Engineer: The target is a protein phosphatase from Halobacteriales, possibly one domain of it. The site spans a helix and neighboring strand and loops, and the binder is an antibody Fv.

Target sequence: MHRVAENLHVGGLDAAGDGAALRAAGIETVVGLTHDPSTGGYPDGVRVVREPMVDGPRNDATAFERVVDATRGTLAAGERTLVHCSAGSSRSVTVAAAALAGVTDRGLAAALGAVLSRRPPADPHPAPVRRANPIRGGRGWRALPYHN

Starting design: VH: EVKLHQSGAELVNPGASVKISCKAPGYTSTSFLIEWVKQRPGHGLEWIGEIRVSYGTTNYNEKFKDKATFTADTSSNTAYMQLSSLTSDDSAVYYCAKLRITYWGQGTTVTVSS VL: DIELTQSPSSMYASLGERVTITCKASQDIRWHLNWFQQKPGKSPKTLIYHARNLADGVPSRFSGSGSGQDYSLIISSLEFEDMGIYYCLQLYSLPYTFGGGTKLELK

The two are predicted to dock like this:
Amino acid sequence: MHRVAENLHVGGLDAAGDGAALRAAGIETVVGLTHDPSTGGYPDGVRVVREPMVDGPRNDATAFERVVDATRGTLAAGERTLVHCSAGSSRSVTVAAAALAGVTDRGLAAALGAVLSRRPPADPHPAPVRRANPIRGGRGWRALPYHN
Amino acid sequence: EVKLHQSGAELVNPGASVKISCKAPGYTSTSFLIEWVKQRPGHGLEWIGEIRVSYGTTNYNEKFKDKATFTADTSSNTAYMQLSSLTSDDSAVYYCAKLRITYWGQGTTVTVSS
Amino acid sequence: DIELTQSPSSMYASLGERVTITCKASQDIRWHLNWFQQKPGKSPKTLIYHARNLADGVPSRFSGSGSGQDYSLIISSLEFEDMGIYYCLQLYSLPYTFGGGTKLELK
Repeated sequence: MHRVAENLHVGGLDAAGDGAALRAAGIETVVGLTHDPSTGGYPDGVRVVREPMVDGPRNDATAFERVVDATRGTLAAGERTLVHCSAGSSRSVTVAAAALAGVTDRGLAAALGAVLSRRPPADPHPAPVRRANPIRGGRGWRALPYHN
Repeated sequence: EVKLHQSGAELVNPGASVKISCKAPGYTSTSFLIEWVKQRPGHGLEWIGEIRVSYGTTNYNEKFKDKATFTADTSSNTAYMQLSSLTSDDSAVYYCAKLRITYWGQGTTVTVSS
Repeated sequence: DIELTQSPSSMYASLGERVTITCKASQDIRWHLNWFQQKPGKSPKTLIYHARNLADGVPSRFSGSGSGQDYSLIISSLEFEDMGIYYCLQLYSLPYTFGGGTKLELK
């Protein structure tokens, strides 16, 4: 997994199932986007938000919005969060970027650029990226300052 | 399991102060929020406020800003809430909670004698 | 402040019955709602977080649903250990606020 912002990590199934790595990074919440849970299940001691979704144009818009909003909530609360899909290259990148944009008062393009520069395997499908672009932070959210 | 351990019950005189502790497990992360909640019989639950242990930054419910003071010790992963100028209205069970109020401490009963 | 209105305030139900408890927010809270159970003399136990996510160790007969202002906790088949008081909690806007509770008793 890779740290893409202060409290935000992106990875695949292998990272999500690696209890030692999650403890070393201080991960408190795992956002899982795969239909099946991580290999061998999620480690004890982490809170799990599951929103299974497909990649590409058939991605469910309500599921995507719900998980982006959950992830924004974890970041706003300062929870160390891992967002994962299967390979950590598409769905999790887009969800992480949308959530980061919402909490840092940045446009999606800037947030996506930050995630892409820090997650080398990232290669997100354009359809969910287009859907994420109109999603903004909800009212009542605490904006987090963006820095490095 | 994630367990928050709170300090024991307090019996205190009116006008005094009390300090309640909430210890998180020995996580490597110090950037966590601790939420504080009051429960009185017949009055339900009230959010008192929160402290981010790593930065010492706080948010108080306006109702409690003159009653409660939050502090923290990052070296021991312990958050504290001090209640001042105690009255009978402060007699309650006080909880700490973590991860957007998903994990609760065991509670600390404060009784203000008449 | 966001008000949460729970319904019913109390109820009786039989073992095996499907139970639904509702929580209505005074404004859209965008799934930032937890459900917890409390038994006499015990600390709260979280059942559901973020409207629909089952907390670790909570039986699968519990589920959450809803969006916007309207949320529900569902017990698909009531068991004896499910007796207690159920609360909702919104975490959308400061100050965080709680519902008034729903007392669930065995008939």

Analyst: All structures and binding outcomes here are computed, not measured. Numbering is sequential along each chain. Antibody residues are marked heavy or light, and unmarked residues are the target's.

Engineer: Heavy R100 rests against G73, A77 and E79. Light Y49 contacts R47 and V48, hydrogen-bonding to the latter's backbone. Is heavy R100N + light Y49D a gain-of-binding variant?

Analyst: No, it is predicted to lose binding against the start, which remains the working design. No reliable pose emerges. Both replacements are shorter and may give up packing.

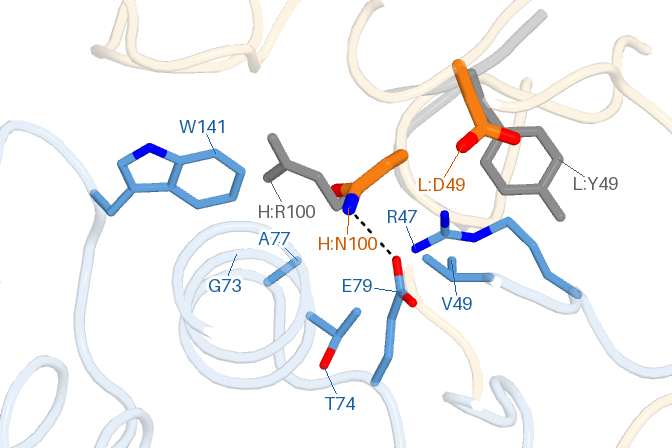
Heavy R100N + light Y49D near target R47, A77 and E79, with old side chains gray, new ones orange and target residues blue. Here and below, any dashes link polar atoms that lie close in one sampled model; the description keeps to bonds found in a majority of the models.

Engineer: Heavy L99 in CDR-H3 lies against E28 and E79, while light L94 grazes R142. Does heavy L99N + light L94T impair binding?

Analyst: No, predicted binding improves, and this becomes the working design. Heavy N99 hydrogen-bonds to E28 and still meets E79, while light T94 brushes G140. The pose shifts, adding a backbone bond between heavy L33 and A77 but losing hydrogen bonds from heavy R52 to A77 and light H32 to D69. An amide plausibly suits the acidic patch better than leucine, though neither mutation is isolated.

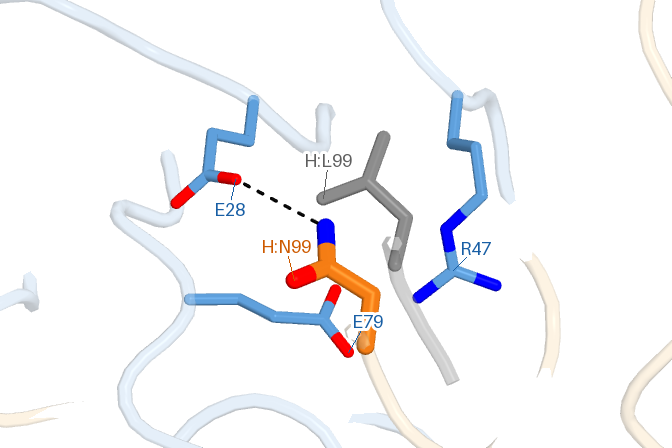
Heavy L99N with target E28, R47 and E79.

Engineer: Heavy E50 now has no stable contact, and heavy T102 leans on R47. Is heavy E50Y + heavy T102Q likely to hurt the interaction?

Analyst: Yes, it is expected to hurt badly. The antibody cannot be placed confidently, so crowding by the larger side chains is only a guess.

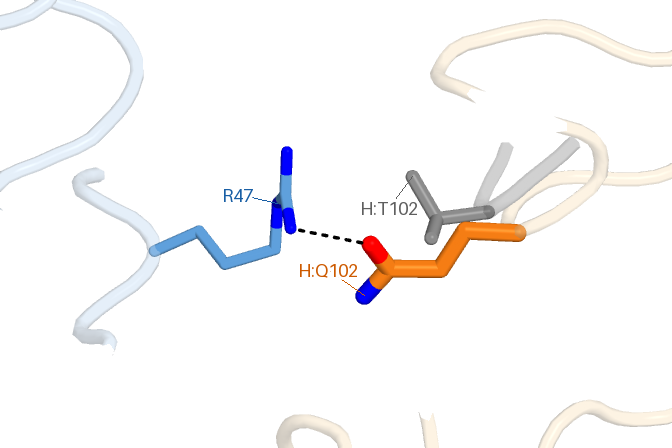
Heavy T102Q with target R47.

Engineer: In CDR-H1, heavy S29 has no steady partner, and heavy S31 skims E6, N7 and G78. If built, would heavy S29H + heavy S31Y beat the working design?

Analyst: Probably not; it is predicted to fall far short, with no dependable pose. Rings may not fit where serines approach the target's loops.

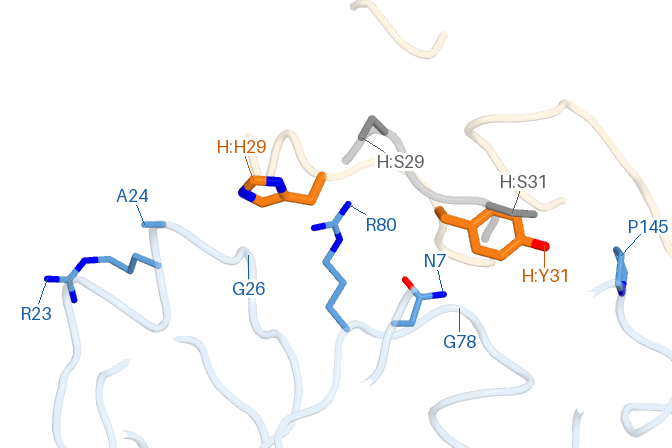
Heavy S29H + heavy S31Y with target N7, G78 and R80.

Engineer: Heavy I34 makes no lasting contact, and light Y92 brushes G138, R139 and W141. Does heavy I34M + light Y92I improve binding, or is it a liability?

Analyst: It improves modelled binding, and both mutations carry forward. Neither new residue holds the target, while heavy R100 loses contact with A77 and light H50 its bond to A70. The contacts don't explain the gain.

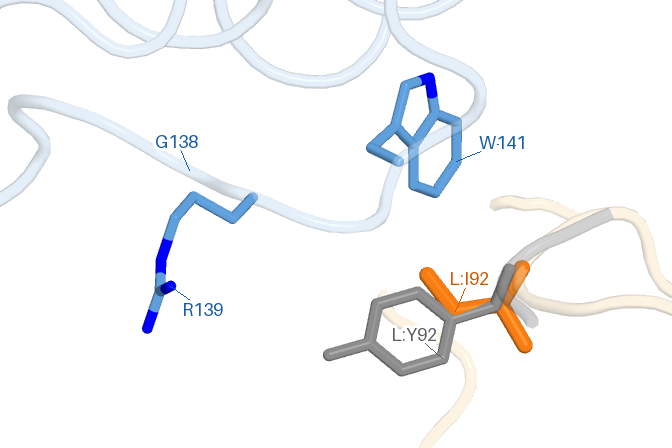
Light Y92I with target G138, R139 and W141.

Engineer: In CDR-H2, heavy E50 now salt-bridges R142, while heavy R52 bonds to the A76 backbone and touches L144. Does heavy E50M + heavy R52K bind less or more avidly?

Analyst: Less avidly, by prediction. Heavy M50 settles against L144, and heavy K52 only skims L144 through H147. Losing the salt bridge and backbone bond probably outweighs gains elsewhere, including a hydrogen bond from heavy N99 to E79.

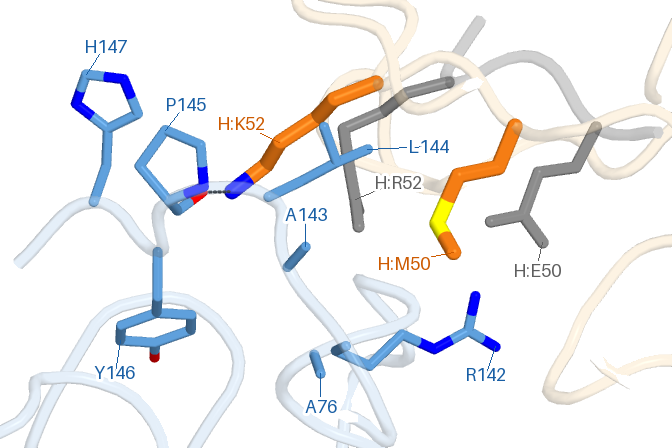
Heavy E50M + heavy R52K with target A76, R142 and L144.

Engineer: Light R30 salt-bridges D69, while light R52 lies against the similarly charged R66. Should light R30S + light R52T count as a gain-of-binding variant?

Analyst: No, it loses heavily in predicted binding and has no convincing pose. Removing the salt bridge may cost more than easing the repulsion returns.

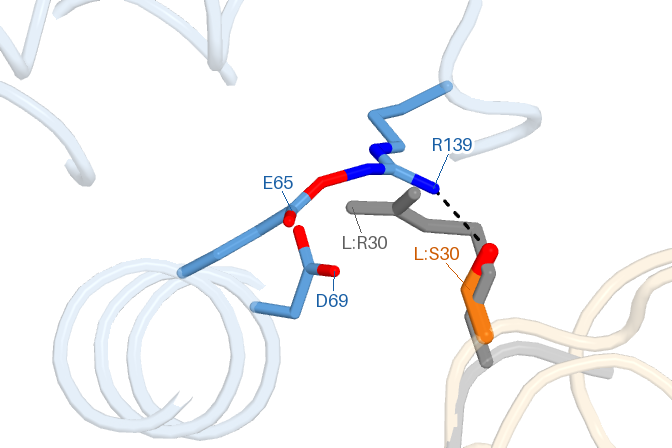
Light R30S with target E65, D69 and R139.

Engineer: Heavy S31 lightly touches N7, A77 and G78, and light L91 has no regular contact. Does heavy S31P + light L91I impair binding?

Analyst: Yes, computed binding is severely impaired. Neither new residue engages the target. The pose shifts, giving heavy R100 a salt bridge to E79 but bringing light R30 near the positive R72. Proline may distort CDR-H1.

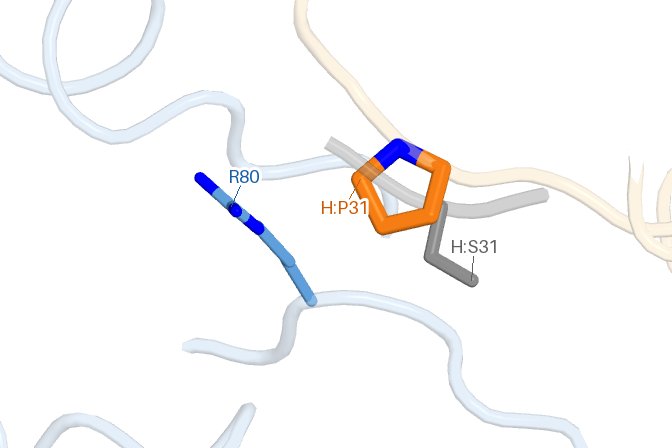
Heavy S31P with target R80, the old binder overlaid on the new pose.

Engineer: Heavy S29 now hydrogen-bonds to the G78 backbone, and light L91 still lacks a partner. Is heavy S29P + light L91W likely to hurt?

Analyst: Yes, the predicted loss is large and the pose uncertain. Proline removes the serine's hydrogen-bond donors, and tryptophan may crowd CDR-L3.

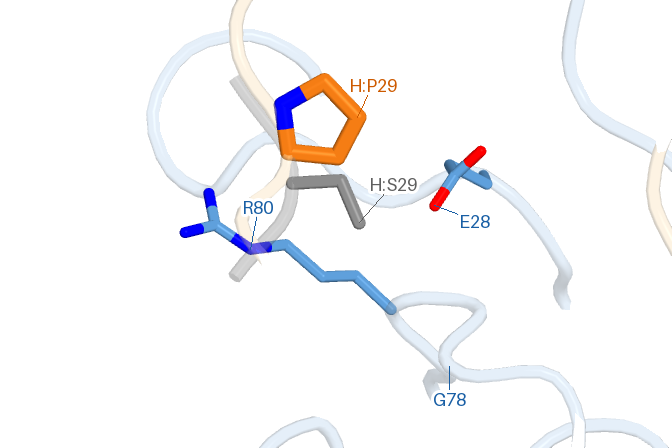
Heavy S29P with target E28, G78 and R80, the variant overlaid on the earlier pose.

Engineer: Light N53 touches V49 and bonds to the R50 backbone, while light Y96 has no firm contact. Would light N53K + light Y96S, once built, beat the working design?

Analyst: Probably not; it is expected to fall well short, and no trustworthy pose appears. Lysine may be too long to replace the amide along the strand, and serine may leave CDR-L3 less supported.

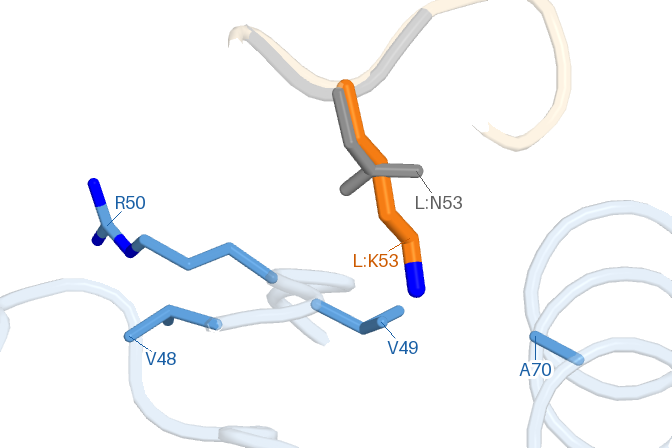
Light N53K with target V49 and R50, the variant overlaid on the earlier pose.

Engineer: Heavy R52 contacts A76 and L144, and light R52 contacts R66. Does heavy R52K + light R52K improve binding, or is it a liability?

Analyst: It's a predicted liability. In a shifted pose, light K52 gains an E51 salt bridge and a bond to the R50 backbone, but heavy K52 merely grazes A76. Both variants with heavy R52K lose the A76 bond, suggesting lysine cannot replace arginine's reach there.

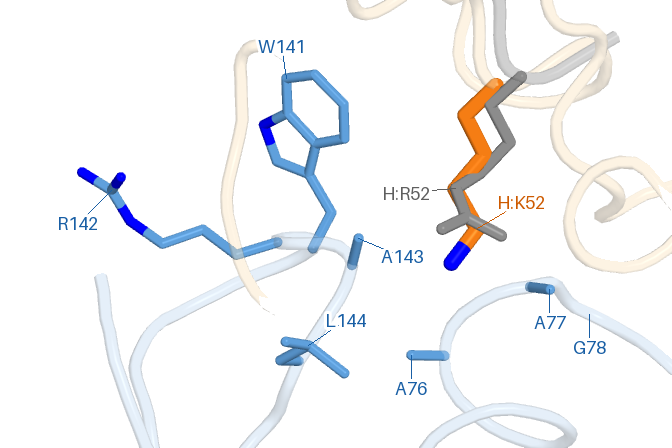
Heavy R52K with target A76, A77 and L144.

Engineer: Heavy Y55 rests on Y146, and light L91 has no stable contact. Does heavy Y55L + light L91V bind less or more avidly?

Analyst: Far less avidly in the prediction, with no settled pose. Lost aromatic packing may matter, but all three variants changing light L91 fare badly, so that leucine may support its loop.

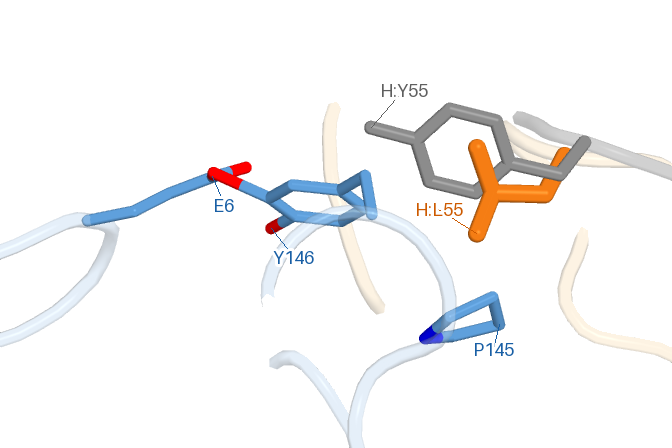
Heavy Y55L with target E6, P145 and Y146, the variant overlaid on the earlier pose.

Engineer: Heavy T28 hydrogen-bonds to R80, and light W31 covers T62, E65 and R66. Is heavy T28D + light W31Y a gain-of-binding variant?

Analyst: No, predicted binding drops sharply, leaving no reliable placement. Tyrosine may cover the helix less fully, and aspartate cannot donate threonine's side-chain hydrogen bond.

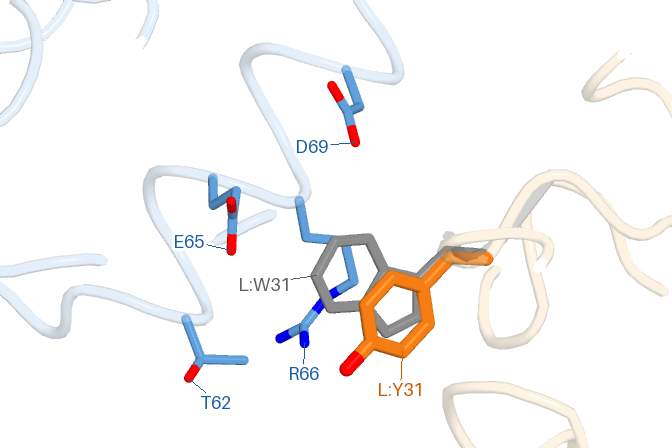
Light W31Y with target T62, E65 and R66, the variant overlaid on the earlier pose.

Engineer: Heavy T102 sits against R47, while light Y96 has no consistent partner. Does heavy T102V + light Y96R impair binding?

Analyst: Yes, modelled binding is greatly impaired, and the pose is unresolved. Valine removes a hydroxyl, and arginine adds charge where the two chains usually meet. Either could be responsible.

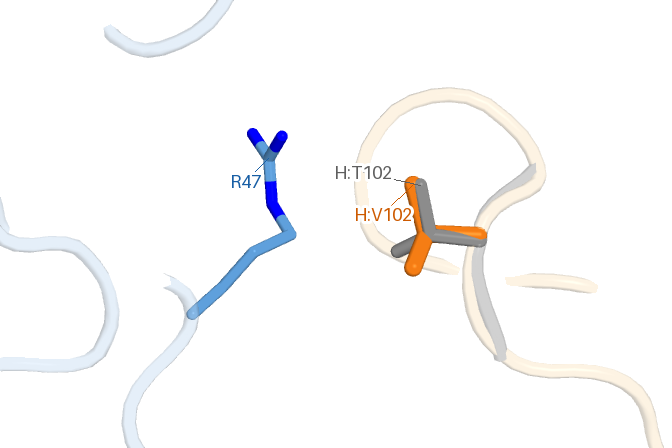
Heavy T102V with target R47, the variant overlaid on the earlier pose.

Engineer: Heavy L33 holds A77 through packing and a backbone-to-backbone bond, and light R52 touches R66. Is heavy L33Y + light R52K likely to hurt?

Analyst: Yes, it is predicted to hurt a great deal. Light K52 again reaches E51 and R50. Heavy Y33 still touches A77, but the backbone bond disappears, as does heavy R52's bond to A76. The larger ring may push the helix end away.

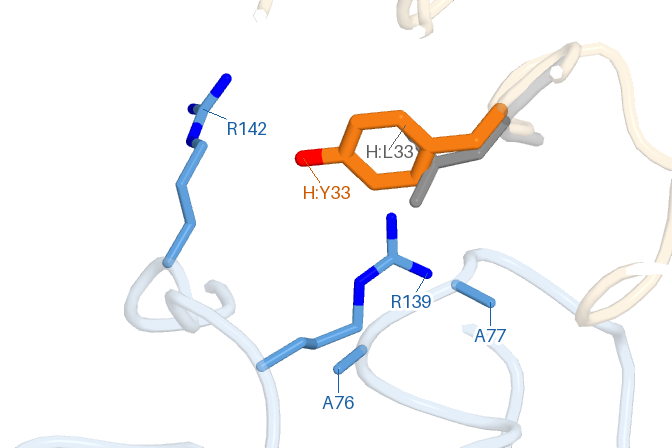
Heavy L33Y with target A76 and A77.

Engineer: Heavy Y27 grazes E28, and light R52 remains against R66. Assuming heavy Y27W + light R52G were built, would it beat the working design?

Analyst: Probably not; its computed binding falls short. Neither new residue keeps a target contact, and light Y49 loses its packing against V48. Light R52 may offer useful packing despite its charge.

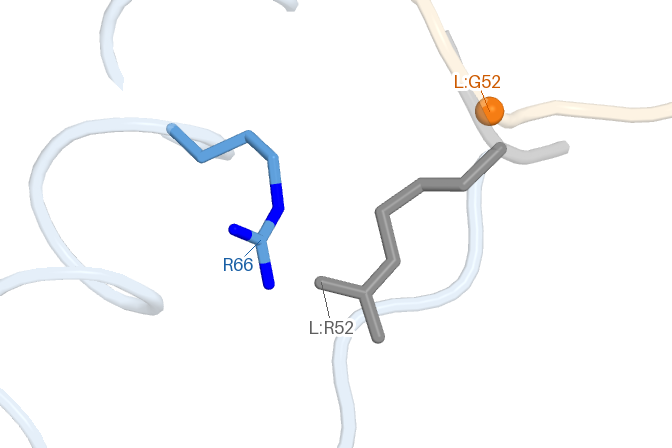
Light R52G with target R66.

Engineer: Light H32 in CDR-L1 lies against D69 and W141, and light I92 has no lasting contact. Does light H32N + light I92Y improve binding, or is it a liability?

Analyst: It greatly improves predicted binding, and both mutations are kept. Light N32 and light H50 now hydrogen-bond to D69, which loses its salt bridge to light R30. The restored light Y92 has no steady contact. The compact amide may let two donors meet the carboxylate, though the pair of mutations shares the credit.

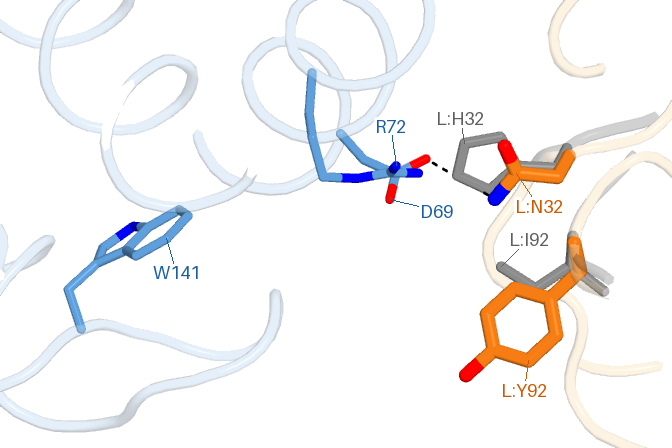
Light H32N + light I92Y with target D69, R72 and W141.

Engineer: Which design is best overall?

Analyst: That one, predicted to bind far better than the start. Its net mutations are heavy I34M + heavy L99N + light H32N + light L94T.

Final design: VH: EVKLHQSGAELVNPGASVKISCKAPGYTSTSFLMEWVKQRPGHGLEWIGEIRVSYGTTNYNEKFKDKATFTADTSSNTAYMQLSSLTSDDSAVYYCAKNRITYWGQGTTVTVSS VL: DIELTQSPSSMYASLGERVTITCKASQDIRWNLNWFQQKPGKSPKTLIYHARNLADGVPSRFSGSGSGQDYSLIISSLEFEDMGIYYCLQLYSTPYTFGGGTKLELK

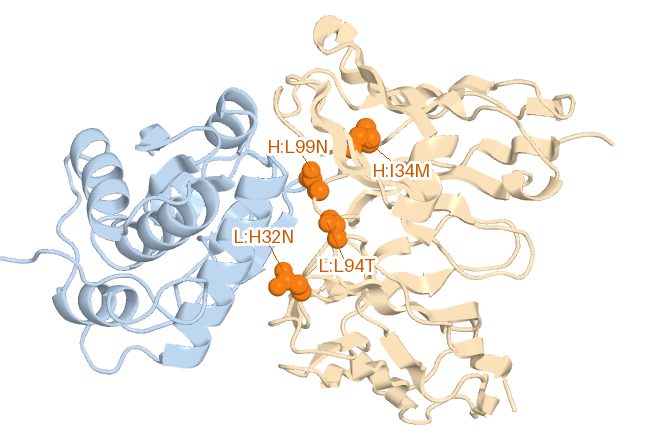
The final complex, with the target pale blue, the binder pale orange and side chains that differ from the start as orange spheres.

Engineer: What does this target want from a binder?

Analyst: The predictions favor compact hydrogen-bond donors at its acidic residues: heavy N99 at E28, and light N32 and light H50 at D69. Positive charges flank them, with heavy K98 pairing with E28 and light R30 with E65.

They also favor keeping the backbone bonds from heavy L33 to A77, heavy R52 to A76 and light Y49 to V48. Small polar heavy S29 and heavy S31 suit the loops around N7, broad aromatic light W31 covers the helix, and heavy R100 and heavy T102 supply packing.

They disfavor rings or proline at those serines, tyrosine at heavy 33, lysine at heavy 52, and replacing light L91 or light Y96, even though neither steadily touches the target. No variant replacing light R52 comes out ahead either. Because every variant pairs two mutations, each single-position preference remains an inference.